Designing a minibinder against a DUF1330 domain-containing protein

A methionine on one of the target's strands lies directly beneath the binder's helix. The target is a DUF1330 domain-containing protein from Bacteroidota, and the binder is a 78-residue miniprotein. All structures and binding outcomes here are computer predictions, not measurements.

Target sequence: MQLIQIFLPLIEKETKDFARNLYTEIRKELMENFGGITTYTRSPATGLWKEESDKTVKDKIIIYEVMAEDLNRDWWKQYKQNLEEQFQQDEIIIRTWKIDVL

Starting binder: QALDASARYSLSLDPTDERTGEEIGVDIYFRGEPSTRRGRRLARAHVYRAIRELRRYGGAREAVRELREFLRRVLRDR

Structure prediction before any mutation:
């Protein structure tokens, strides 16, 4: 089984309902194509840790993971390009590796 | 429109990394098929992966416990 990991940019400034809908449509499409999705978000510490930090540790990371029996490379190359256009990024990082499911 | 219109199971966990104070959101969604061997295998793969990731964080014991209970009670044949 292949694990596919997608690193998505955070859209915070000048965001409209469009940005929230974009993430929702990505999750919907991935779930429909792969049957399941896990999302990971890492947020900055709140409270005491945030107030004491003089360095920025506030970079939010969004990771979407799906799994497939087979890796369709042509589909992923096209989907990667679609994400790059939607996020207006030169590159969206997509990683994949084989996992064994017991 | 909710993401969950086609989902059968969802899990939402927000552990805090005790070393950094970061909040770590983990959400797992499945387009239902827990009644099939293939659907349950996929769901187990996602949950095992999430357990492995969460074990890297010192404050995630309760989240890992919840995922293990989900595996034991919901995804296993009786």
């Amino acid at each position: 089984m292949q694990l596919i990991q997608i690193f998505l940019p955070l859209i915070e400034k000048e965001t409209k309902d469009f940005a929230r809908n974009l993430y929702t449509e990505i999750r919907k499409e991935l779930m429909e194509n792969f049957g399941g999705i896990t999302t990971y978000t890492r947020s900055p510490a709140t409270g005491l840790w945030k107030e004491e930090s003089d360095k920025t540790v506030k970079d939010k990371i969004i990771i979407y993971e799906v799994m497939a029996e087979d890796l369709n490379r042509d589909w992923w190359k096209q989907y990667k390009q679609n994400l790059e256009e939607q996020f207006q990024q030169d590159e969206i990082i997509i990683r994949t590796w084989k996992i064994d499911v017991l | 429109q909710a993401l969950d219109a086609s989902a059968r199971y969802s899990l939402s966990l927000d552990p805090t990394d005790e070393r950094t104070g970061e909040e770590i959101g983990v959400d797992i969604y499945f387009r239902g098929e827990p009644s099939t061997r293939r659907g349950r295998r996929l769901a187990r793969a996602h949950v095992y992966r999430a357990i492995r990731e969460l074990r890297r964080y010192g404050g995630a014991r309760e989240a890992v416990r919840e995922l293990r209970e989900f595996l034991r009670r919901v995804l296993r044949d009786r």

That methionine is target M67, which meets A45, H46 and R49 of the binder's first helix. Alongside, the binder's second strand forms backbone hydrogen bonds with the target strand spanning I37 to S43. Each variant carries one substitution and is compared with the parent, the best design up to that point.

1. What does Y29→F do in the binder's pairing strand? Result: predicted affinity rises, and this variant becomes the parent. Without the hydroxyl, the residue keeps its packing and backbone bond with target I37 but leaves target M31. Binder D27 gains a hydrogen bond to target T39, though these small shifts do not clearly explain the gain.

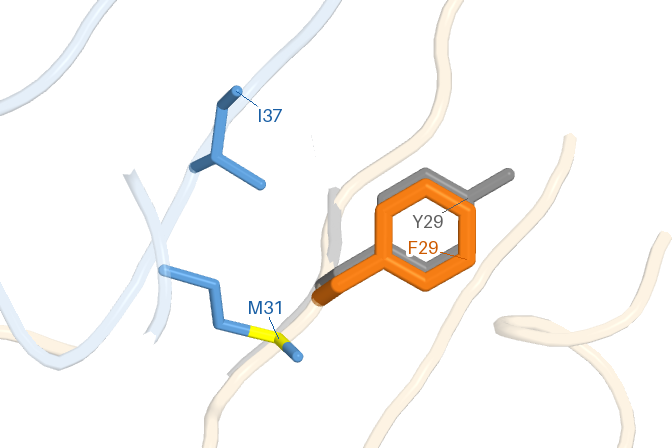
Y29→F beside target M31 and I37, with the old side chain gray, the new one orange and target residues blue. In every panel, a dashed line is a polar contact in that particular model; the text goes by what most predictions agree on, which may be fewer bonds.

2. How does I28→M fare, one position earlier? Result: it is a poorer predicted binder. Both side chains rest against target T38, but the salt bridge from binder E22 to target R42 disappears. Isoleucine, branched close to the backbone, may steady the strand better than flexible methionine.

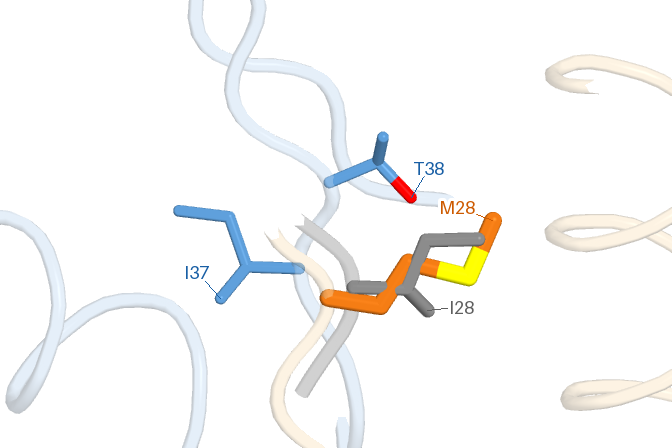
I28→M with target I37 and T38.

3. What follows from L42→V in the binder's helix? Result: the predicted effect is negative. Leucine fits against target G35 and M67, whereas valine only grazes target M1, F34 and M67. The shorter side chain probably cannot fill this hydrophobic space.

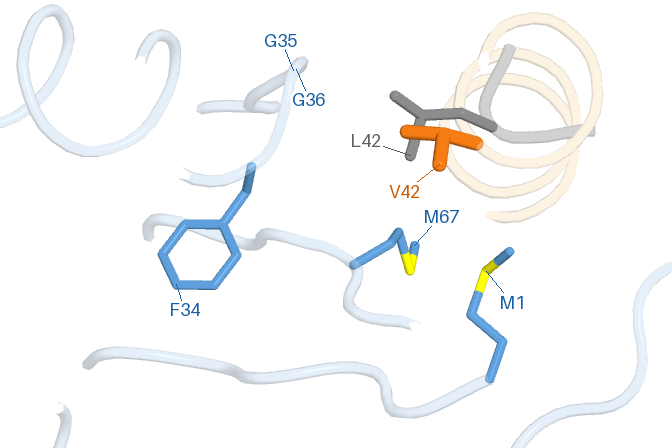
L42→V among target M1, F34, G35, G36 and M67.

4. What about R31→G, in the loop after the pairing strand? Result: predicted affinity falls. The backbone bond to target G35 survives, but packing against target E32 and G35 goes, as does the salt bridge to E32. Backbone pairing alone seems unable to replace a side chain here.

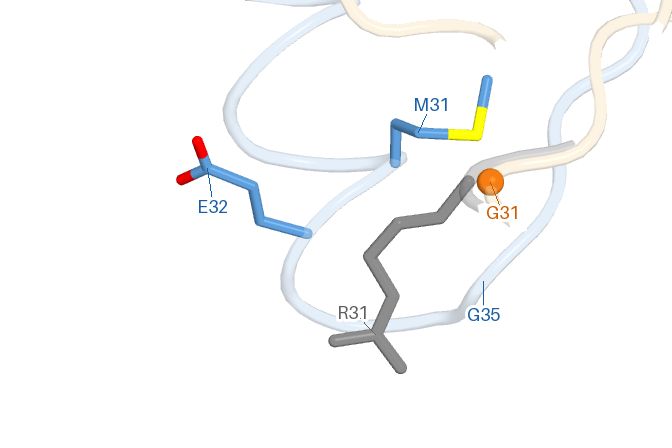
R31→G near target M31, E32 and G35.

5. And R31→H at the same position? Result: predicted affinity is about the same, and the parent stays. Histidine gives up the salt bridge to target E32 but lies against target M31 and G35, keeping the backbone bond. Taken with glycine, this suggests that packing can stand in for the charge pair.

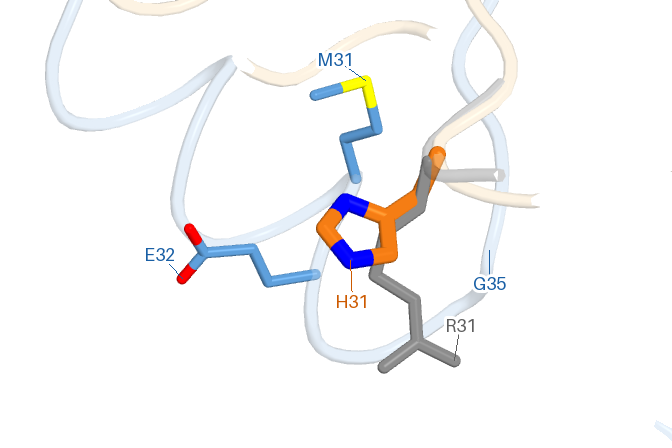
R31→H near target M31, E32 and G35.

6. What happens with I28→Q in the pairing strand? Result: the predicted effect is negative. Glutamine still touches target T38 and even hydrogen-bonds to it, but binder R41 loses its contacts with target M1 and E69. As with methionine, giving up a branched, strand-favoring residue may be the cost.

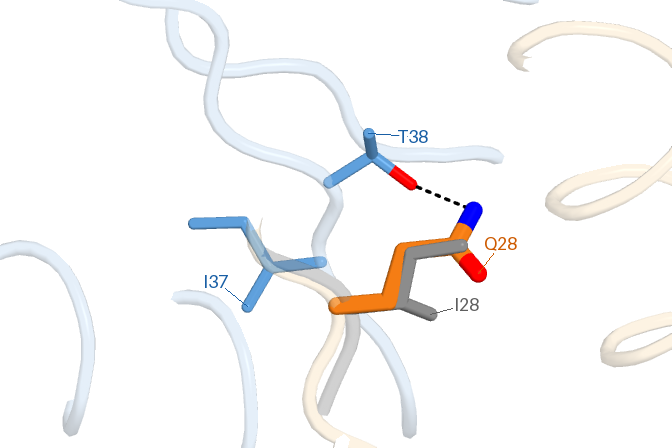
I28→Q with target I37 and T38.

7. How does the helix take R49→Q? Result: predicted affinity falls. Arginine stretches across target L3, E65, M67 and W97, forming a salt bridge with E65. Glutamine retains only L3 and M67 of these, so reach and positive charge probably both contribute.

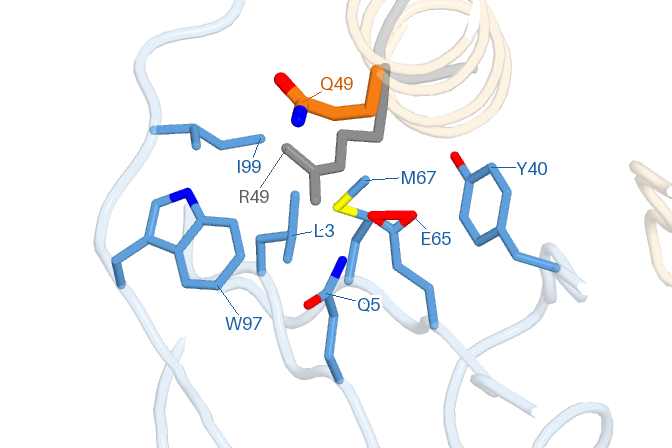
R49→Q amid target residues including L3, E65, M67 and W97.

8. What does G21→A do in the loop before the pairing strand? Result: this is a far poorer predicted binder. Glycine merely brushes target A45, and alanine makes no lasting contact. Yet the binder shifts position, and its E23 loses backbone pairing with target S43. The loop may need a conformation that glycine adopts more easily.

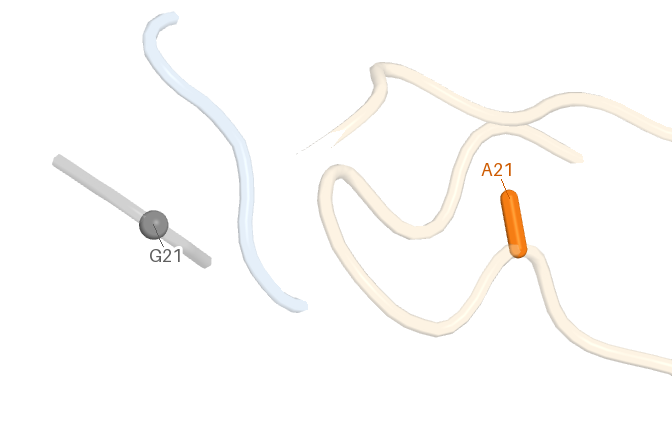
G21→A, with the old binder superimposed on the new pose.

9. What comes of L42→E in the helix? Result: predicted affinity falls steeply. Glutamate trades packing against target G35 and M67 for target M1 and sits near the acidic target E69, whose salt bridge with binder R41 breaks. Charge repulsion probably compounds the loss of hydrophobic fit seen with valine.

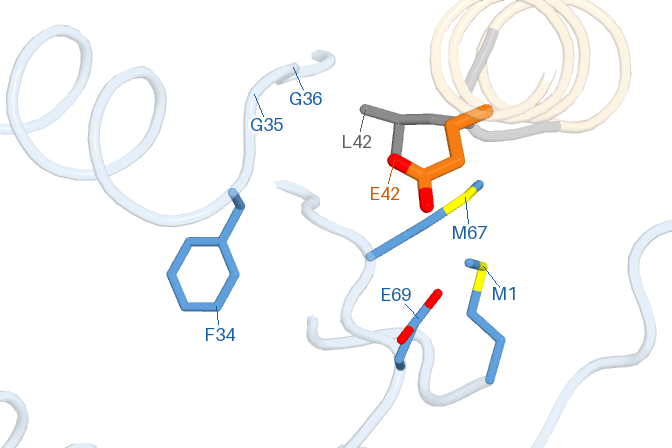
L42→E amid target residues including M1, G35, M67 and E69.

10. How does E22→G fare, just ahead of the pairing strand? Result: the predicted effect is negative. The glutamate's salt bridge to target R42 is lost, and glycine finds no stable partner. Binder E53 pairs with that arginine instead, apparently without making up the difference.

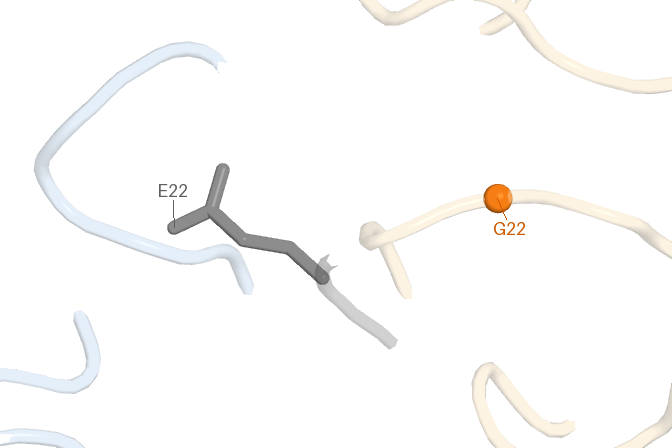
E22→G, with the old binder superimposed on the new pose.

11. What does the charge reversal R41→E do in the helix? Result: it yields a poorer predicted binder. Arginine lies against target M1 and V101 and forms a salt bridge with target E69. Glutamate only skims V101, and its negative charge is probably ill suited to this patch.

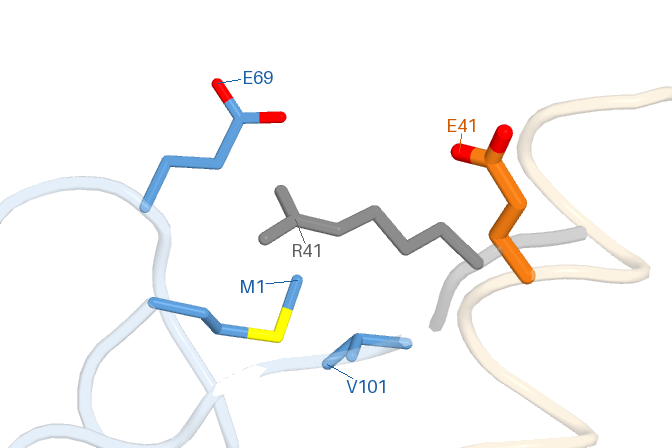
R41→E with target M1, E69 and V101.

12. What about E53→L, further along the helix? Result: predicted affinity falls. Either side chain rests on target Y40, so the local contacts leave the outcome unexplained. Elsewhere, binder L3 leaves target M31, and binder D27 loses a hydrogen bond to target T39.

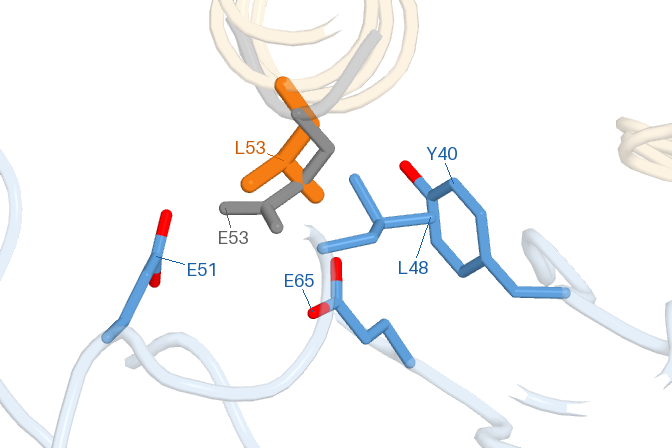
E53→L with target Y40, L48, E51 and E65.

13. What follows from F30→L in the pairing strand? Result: this is a better predicted binder, and it becomes the parent. Both residues make only glancing contact with target M31, G35 and G36. Binder F29 now reaches target M31 and binder H46 reaches target G36, while binder I24 and Y57 leave target R42. The smaller side chain may let strand and helix settle more snugly.

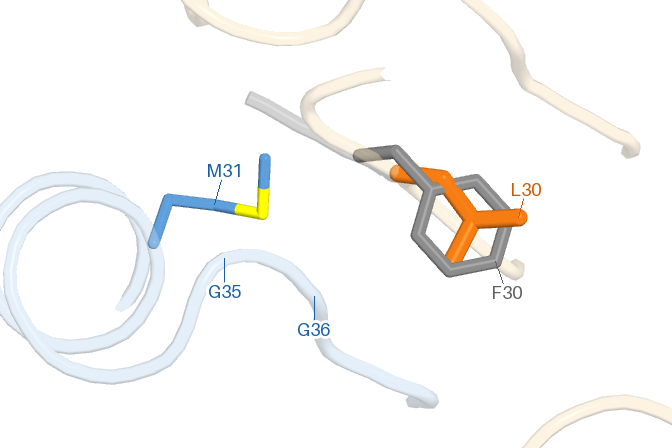
F30→L near target M31, G35 and G36.

14. How does the helix take R44→Y? Result: the predicted effect is neutral, and the substitution is not kept. Arginine's hydrogen bond to the backbone of target L102 gives way to a faint contact with target V101. A new bond from binder R38 to the backbone of target F34 may compensate.

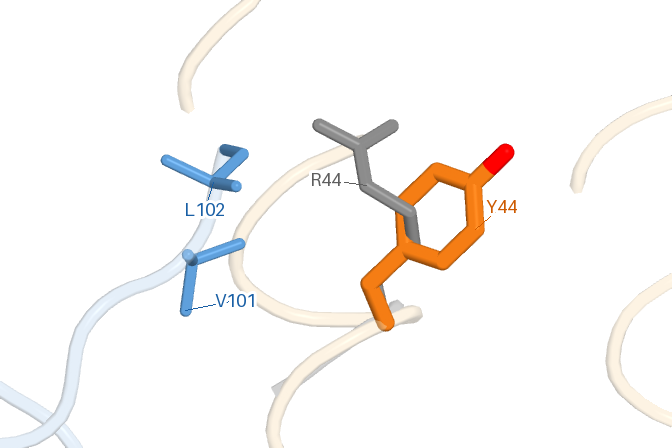
R44→Y beside target V101 and L102.

15. What happens when F29→Y restores the strand's original tyrosine? Result: predicted affinity holds level, so phenylalanine stays. Both rings contact target M31 and I37, with the same backbone bond. Phenylalanine's earlier advantage may depend on its surroundings, which now include binder L30.

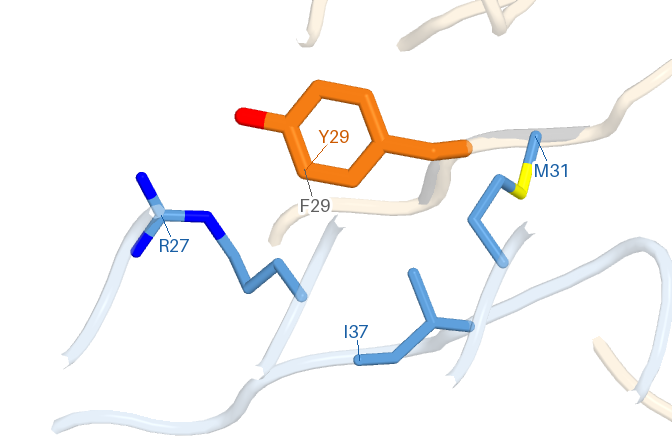
F29→Y with target R27, M31 and I37.

16. What does D27→H do in the middle of the pairing strand? Result: predicted binding is essentially unchanged, and the parent is retained. Histidine keeps the backbone pairing with target T39 but lacks aspartate's additional hydrogen bond, which therefore seems dispensable.

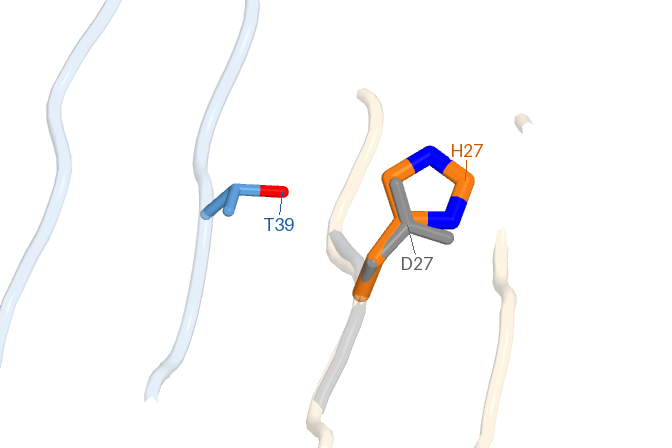
D27→H opposite target T39.

17. What comes of S6→D, in a loop near the binder's amino terminus? Result: the predicted effect is neutral, and the parent stands. Serine scarcely reaches target M31, while aspartate lies near the like-charged target E32. Any repulsion at this peripheral position appears to cost little.

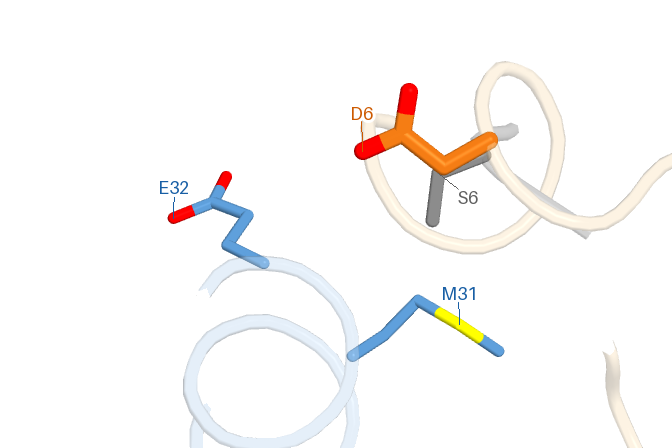
S6→D near target M31 and E32.

The best design is variant 13, which carries Y29→F and F30→L and is a far better predicted binder than the starting design.

Final binder: QALDASARYSLSLDPTDERTGEEIGVDIFLRGEPSTRRGRRLARAHVYRAIRELRRYGGAREAVRELREFLRRVLRDR

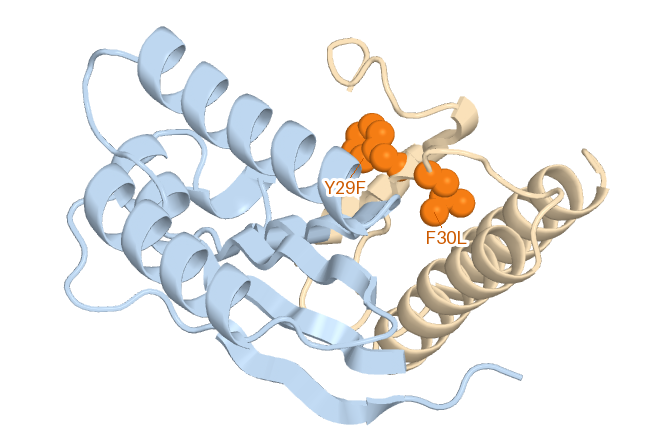
The final complex, with the target pale blue, the binder pale orange and the side chains changed by Y29→F and F30→L as orange spheres.

What does this target want from a binder? The predictions favor a strand that pairs with its own, with binder E23, G25, D27 and F29 bonding through the backbone to target S43, T41, T39 and I37. On the binder, they favor glycine at 21, an acidic residue at 22 facing target R42, branched isoleucine at 28 and leucine over phenylalanine at 30. With that leucine present, either phenylalanine or tyrosine serves at 29. Position 31 appears to need a side chain that packs, such as arginine or histidine.

On the binder's helix, the predictions favor leucine at 42 against target M67, with arginines at 41 and 49 pairing with target E69 and E65, and glutamate over leucine at 53. Binder A45 and H46 also cover the methionine, though neither is varied here. The models argue against shortening binder L42, replacing I28 with a long flexible residue, or giving up the salt bridges at 22, 41 and 49. They weigh most heavily against alanine in place of binder G21 and a negative charge at binder position 42, next to target E69.